The starting design is a 66-residue minibinder, modelled with a loop lying along a strand of its target and a helix resting alongside. The target is a WbqC-like family protein from Piscirickettsia salmonis.

Target sequence: MSKIAIMQPYLFPYLGYFQLINLVDIFVFYDDVKYTKSHWYNRNYISENGERSLFTFPVLRNSTSDLIKDIFYSDKLTFYKNKLKKRLKFNYKNNLNIVYDLIDYDINNFNLADYNINTIINISKSFNFTTLFFRSSELSLTAVGRYERIIEICRYFNCNHYANSIGGKNLYDKNKFYDYGLETEFIDCKIDHRFSIIHEIMVFNTSDLIKRVSCEYEIFK

Starting design: MVRFFEAGFAAYISPDTPPEIRELALRIHKAYQHYVETTGERIPMTEEELLELVEEYEAELEEEEE

Folding the sequences together gives this model.
């Protein structure tokens, strides 16, 4: 029976995001829900002098009713990409070229979800993942409500197993999912600090990173 | 779609993807994940190697039904 995860398309997300991609058969980018400025859509952390340091790709003005799929990065995106690269060169020694190529993924329309999704997929390919990716905006969904949308997506794919990150365990009452015939599980990435995946790529060699993505987590039901 | 079959790995499935291609992608994924689970290795494979893996895995599933 197939296992599914449903997650917003974040910018260069942390290690646990890719652990979740590897854990499931089907990964749905949740791009047709409302954009929230306090989330990780356009920013993340790198390490500078041993401390977490934020980088941000600014987005164009948006309203509280805008969906993630309808958000655009600033037309100055190249400037912010180059600013990040300079910070990376100063603070990191290894695999800079790999991360530069990832950052330099060209998106002509500046669409945030398109950029984030394509870079997440490219990273997943570099890990030799075989996970199938979909976008919720392309599934012709009609349900309203946070449980109802997840249930509808799971039914669309005939999946009875819904996986999420451990942070989601407190957002949802698993008994409601059980009432609809869904089993739940939650992955907990065993790291103290949540840096962007680009930090991991530059700190760990390829074999160690693949091991971290594949094994260094716990599952809670 | 063409890019998925050339690489045989993680692919965005668009709405216009033929159902047989989507199903093949899922079969490949199941077989490859089984390979990783049993060997502990996550290595690149050609399309031919992945299709051979699918045949082997699905044969194992049929034997287990008995």
């Amino acid at each position: 029976m197939s296992k599914i995860a449903i997650m917003q398309p974040y910018l260069f997300p942390y290690l646990g995001y890719f652990q979740l991609i590897n854990l499931v058969d089907i990964f749905v980018f949740y791009d047709d829900v409302k954009y929230t400025k306090s989330h990780w859509y356009n920013r993340n952390y790198i390490s500078e002098n041993g401390e977490r340091s934020l980088f941000t790709f600014p987005v164009l003005r948006n309203s509280t009713s805008d969906l993630i799929k309808d958000i655009f990065y600033s037309d100055k995106l190249t400037f912010y990409k180059n600013k990040l690269k300079k910070r990376l060169k100063f603070n990191y020694k290894n695999n800079l070229n790999i991360v530069y190529d990832l950052i330099d993924y060209d998106i002509n329309n500046f669409n945030l979800a398109d950029y984030n999704i394509n870079t997440i997929i490219n990273i997943s390919k570099s890990f030799n993942f075989t996970t199938l990716f979909f976008r919720s905006s392309e599934l012709s969904l009609t349900a309203v409500g946070r449980y109802e949308r997840i249930i509808e997506i799971c039914r669309y794919f005939n999946c009875n197993h819904y996986a999420n990150s451990i942070g989601g365990k407190n957002l949802y009452d698993k008994n409601k999912f059980y009432d609809y015939g869904l089993e739940t599980e939650f992955i907990d990435c065993k790291i103290d600090h949540r840096f962007s995946i680009i930090h991991e790529i530059m700190v760990f060699n390829t074999s160690d990173l693949i091991k971290r993505v594949s094994c260094e987590y716990e599952i809670f039901k | 779609m063409v890019r998925f079959f050339e690489a045989g790995f993680a692919a965005y499935i668009s709405p216009d993807t033929p159902p047989e291609i989507r199903e093949l992608a899922l079969r490949i994924h199941k077989a490859y994940q089984h390979y990783v689970e049993t060997t502990g290795e996550r290595i690149p494979m050609t399309e031919e190697e992945l299709l051979e893996l699918v045949e082997e895995y699905e044969a194992e599933l049929e034997e287990e039904e008995e």

The binder's A11 and I13 form backbone hydrogen bonds with target F133. From its first helix, H29 hydrogen-bonds to target D25 and T130, while R42, in a later loop, reaches target N22 and N128.

All structures and outcomes here come from computer prediction, not measurement. Each design edits the incumbent, the best binder so far.

## Design 1

A to S at position 11, K to N at 30 and R to Q at 42 are flagged as a possible no-op for predicted affinity. S11 keeps the backbone bond to target F133, while N30 loses the salt bridge to target D25. Q42 gives up arginine's packing but hydrogen-bonds to target N22 and S214, which may compensate. The incumbent stays.

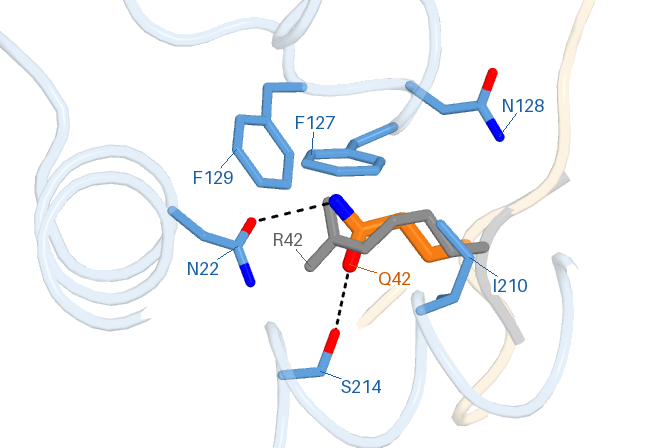
R to Q at position 42 near target N22, N128 and S214, with the old side chain gray, the new one orange and target residues blue. Here and below, any dashes link polar atoms that lie close in one sampled model; the text follows the consensus of the predictions, so the two can differ.

## Design 2

Grafting F to I at position 9, Y to K at 32 and R to K at 42 onto the incumbent leaves its predicted grip about the same. The pose shifts, and I9 only grazes the target. K42 loses arginine's hydrogen bonds, but K32 makes new ones to target N128, perhaps an even trade. The edits are dropped.

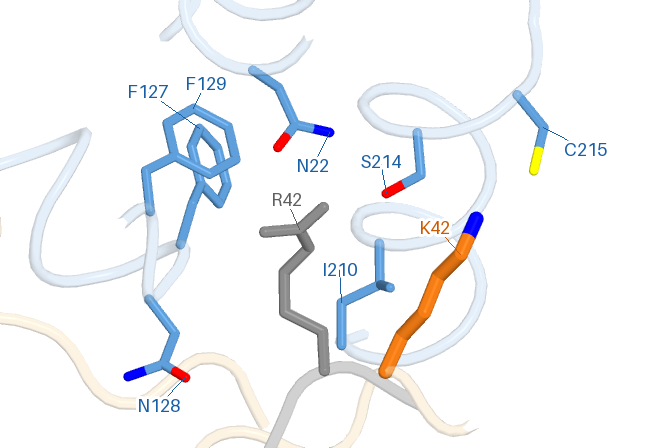
R to K at position 42 near target N22, N128 and S214.

## Design 3

K to N at position 30 and Y to S at 32 probably impair predicted binding. The salt bridge to target D25 goes, and a small serine replaces the ring against target T130. N30 was tolerated in design 1, so suspicion falls on S32, though the accompanying edits differ.

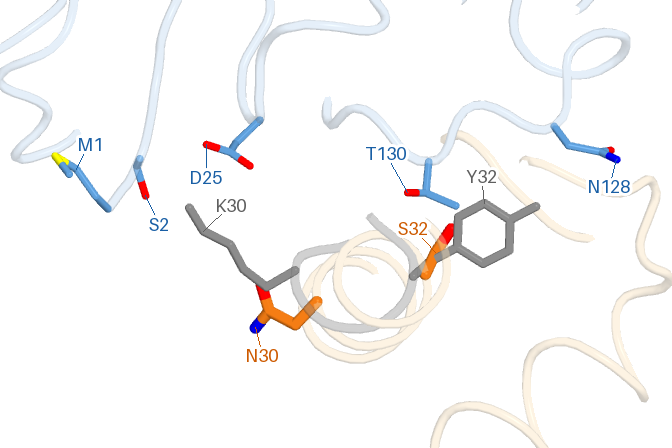
Y to S at position 32 and K to N at 30 near target D25 and T130.

## Design 4

With A to G at position 7, L to K at 26 and K to E at 30, predicted binding improves. K26, on the helix, settles against target L132, which leucine only brushed; lysine's long carbon chain can pack while its charge stays in water. G7 grazes target K125, and E30 gives up the salt bridge to target D25. Credit cannot be divided, and all three edits enter the new incumbent.

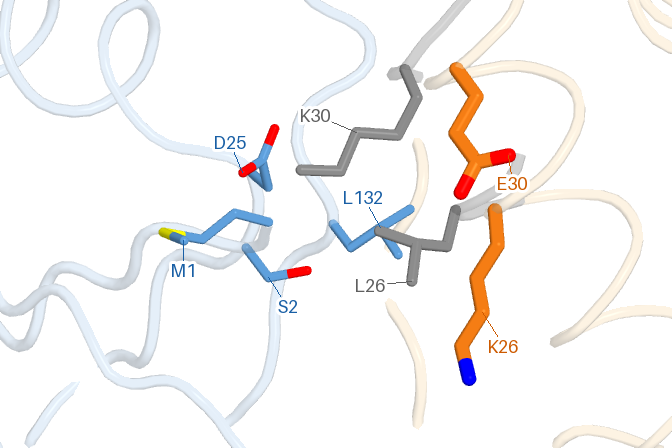
L to K at position 26 and K to E at 30 near target M1, D25 and L132.

## Design 5

I to L at position 13 and I to R at 43 raise a flag for a possible loss of predicted affinity. L13 keeps its hold on target F133 and F134 and adds packing on L132, while position 43 remains peripheral. The contacts do not explain the loss, and the incumbent stands.

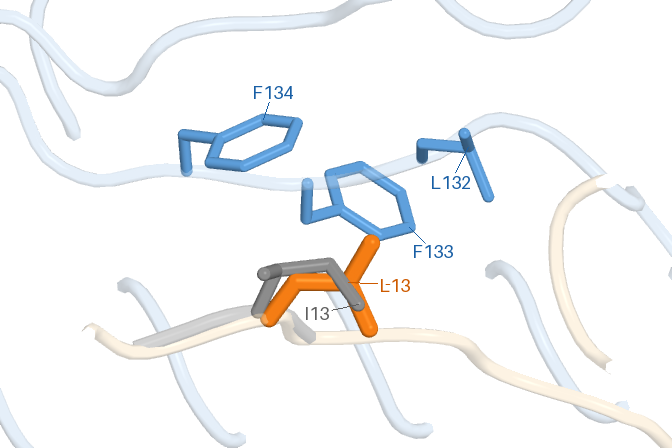
I to L at position 13 beside target L132, F133 and F134.

## Design 6

Adding F to L at position 9 and I to V at 28 greatly loosens the modelled grip. The F9 ring lay against target T130, whereas leucine only skims target F129, and V28 offers little contact. Lost ring packing may contribute, but I9 was tolerated in design 2, so that is an incomplete explanation.

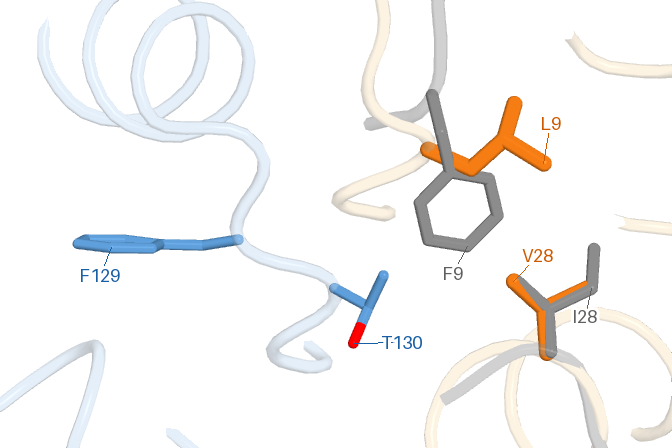
F to L at position 9 and I to V at 28 near target F129 and T130.

## Design 7

P to D at position 15, R to Y at 22 and P to A at 44 are expected to make little difference to binding. Removing the loop prolines weakens contact with target E138 and N128, while Y22 spreads over target L132 and F134. These changes may cancel, and none is kept.

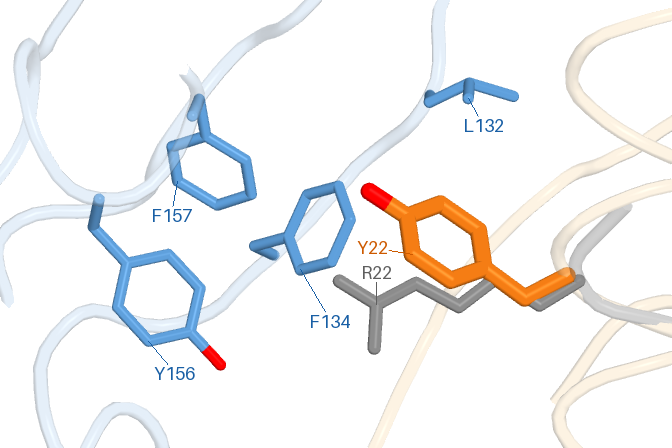
R to Y at position 22 near target L132, F134 and F157.

## Design 8

For the variant with I to Q at position 13 and I to T at 28, predicted binding deteriorates sharply. No reliable pose emerges. A polar glutamine plausibly suits target F134 less well than isoleucine did. I28 had no stable target contact, but could support the binder's own fold.

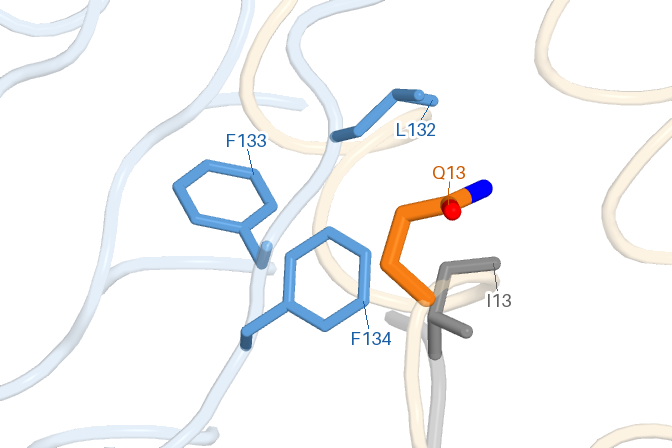
I to Q at position 13, laid onto the earlier pose, beside target L132, F133 and F134.

## Design 9

P to E at position 19 and Q to K at 33 are flagged for a possible gain in predicted affinity. Q33 only brushed target T130, whereas K33 forms a salt bridge with target D25, and binder A10 regains its backbone bond to target F129. Position 19 has no stable contact either way, so the charge pair is the likelier, though unproven, cause. Both edits join the incumbent.

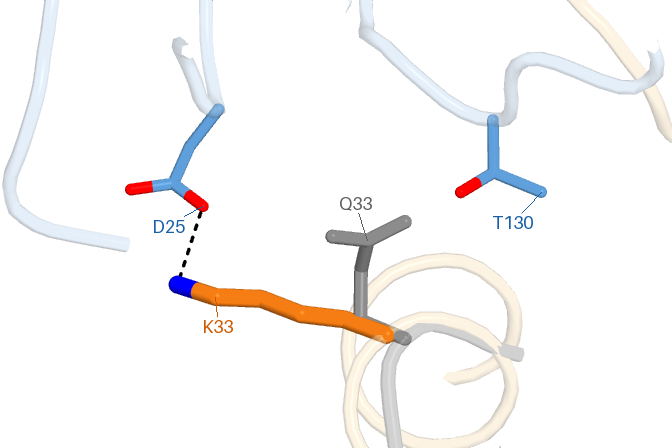
Q to K at position 33 near target D25 and T130.

## Design 10

Grafting on A to V at position 11 and I to V at 13 weakens the predicted grip considerably. Both valines keep their backbone bonds to target F133, but binder A10 loses its bond to target F129. A branched side chain at 11 may unsettle the neighbouring loop.

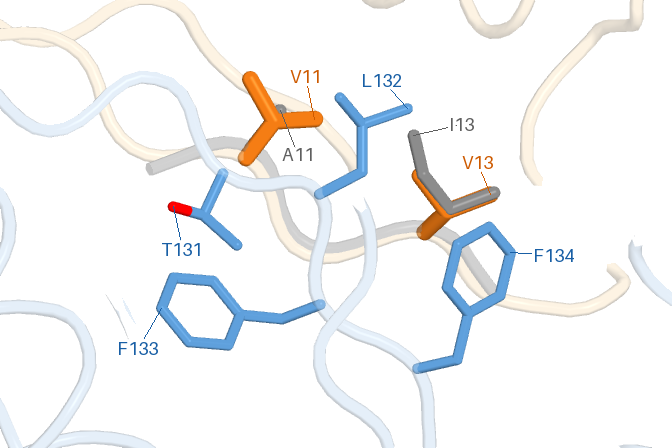
I to V at position 13 and A to V at 11 along target T131 to F134.

## Design 11

A to I at position 10 and Y to R at 32 are predicted to impair binding severely. A10 nestled against target S124, K125 and F133 and bonded to the F129 backbone; I10 retains only K125, suggesting it is too bulky. R32 still packs on target T130, but binder R42 loses hydrogen bonds to target N22 and N128.

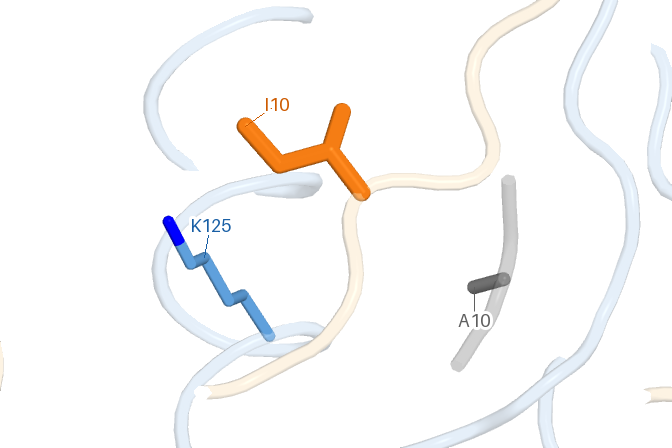
A to I at position 10 near target K125, with the old binder laid onto the new pose.

## Design 12

With A to V at position 11, T to Y at 17 and E to A at 52, expected binding falls steeply. The complex has no dependable pose. Of these positions, only 11 had a steady target contact, which again casts suspicion on valine there.

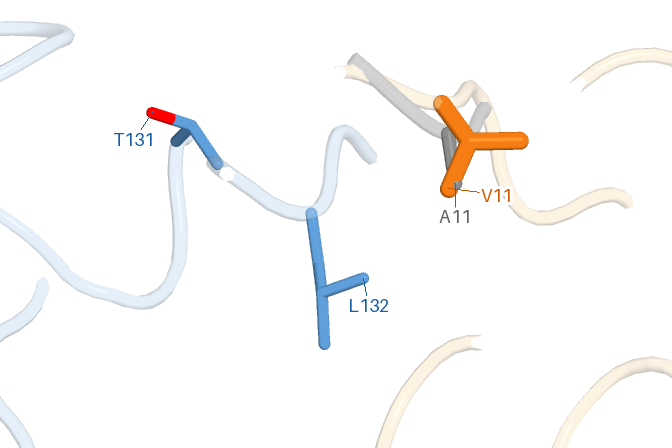
A to V at position 11 near target T131 and L132.

## Design 13

V to I at position 2, A to I at 11 and R to L at 42 are flagged for a large loss of predicted affinity. The pose is again uncertain. V2 had packed on target N118 and I121, and position 11 once more gains a branch. Leucine also cannot supply the side-chain hydrogen bonds R42 made to target N22 and N128.

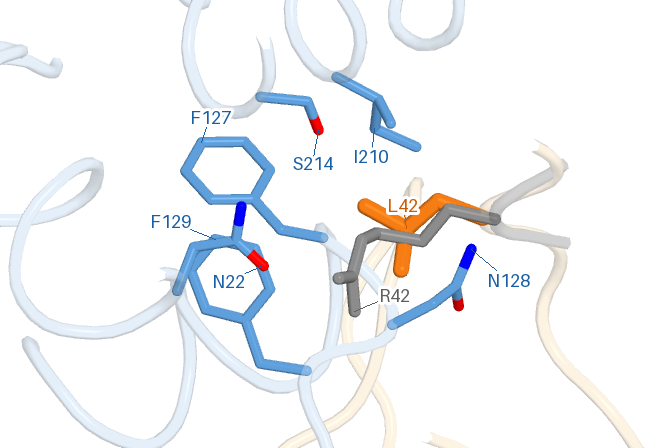
R to L at position 42, laid onto the earlier pose, near target N22, N128 and I210.

## Design 14

Introducing V to I at position 2, A to P at 11 and K to S at 33 loosens the computed grip. I2 moves to target S126 and T206, and S33 loses the salt bridge to target D25. P11 keeps a backbone bond to target F133, but binder A10 loses its bond to target F129. Any of these could contribute.

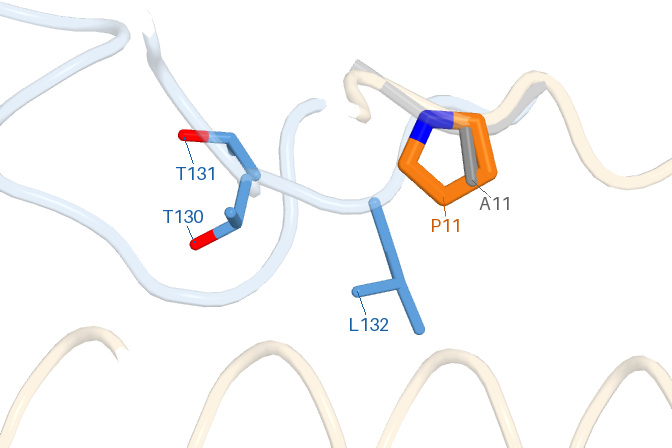
A to P at position 11 near target T130, T131 and L132.

## Design 15

E to P at position 19, K to L at 26 and E to K at 30 probably impair modelled binding. These reversions leave position 19 out of contact and 26 packed on target L132. E30, though close to the like-charged target D25, was packing on target M1 and bonding to its backbone; K30 does neither. Since G7 and K33 remain, at least one reverted residue appears to matter.

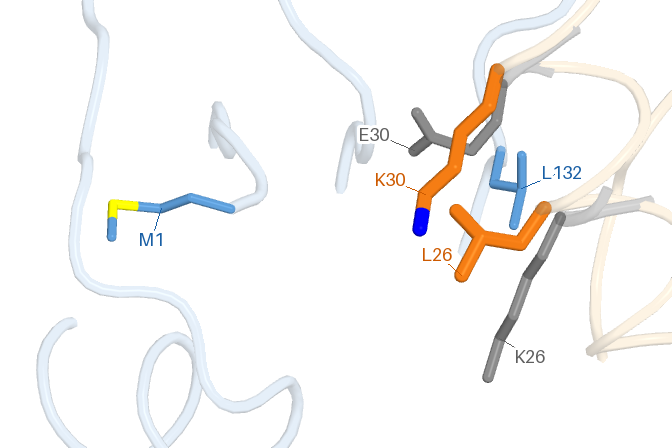
K to L at position 26 and E to K at 30 near target M1 and L132.

## Design 16

For I to V at position 13 with K to Y at 26, predicted binding deteriorates. Both positions keep their partners, target F133 and F134 for V13 and target L132 for Y26, but binder E30 loses its bond to target M1. The loss is milder than in design 10, consistent with V11 adding harm there.

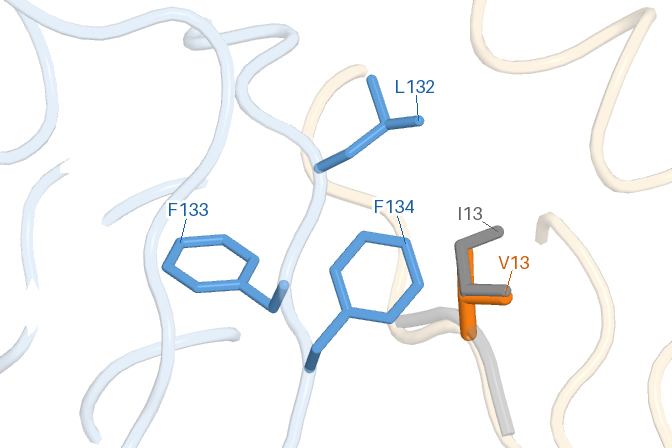
I to V at position 13 beside target L132, F133 and F134.

## What the target wants

The overall best is design 9, carrying G7, E19, K26, E30 and K33. It is predicted to bind far better than the start, with a confidently modelled interface.

Final design: MVRFFEGGFAAYISPDTPEEIRELAKRIHEAYKHYVETTGERIPMTEEELLELVEEYEAELEEEEE

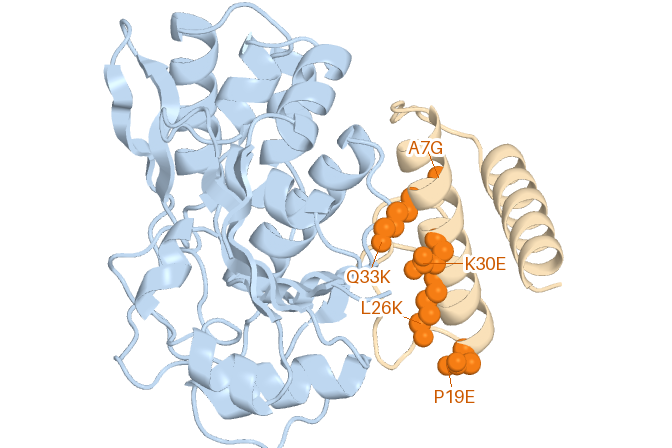
The final complex, with the target pale blue, the binder pale orange and side chains that differ from the start as orange spheres.

The predictions favor a binder loop that pairs its backbone with target F129 and F133, with alanine at 10, a small residue at 11 and isoleucine at 13 against target F134. Binder F9 and Y12 supply aromatic packing on either side.

On the helix, they favor K26 against target L132, E30 at target M1 and a positive charge at 33 facing target D25, with H29 and Y32 retained against target T130. Position 42 appears to suit a long polar side chain near target N22 and N128.

Every edit came with others, so individual preferences are inferences. Still, the predictions discourage bulk at 10, branching or proline at 11, replacing I13, and leucine at 9 or 42.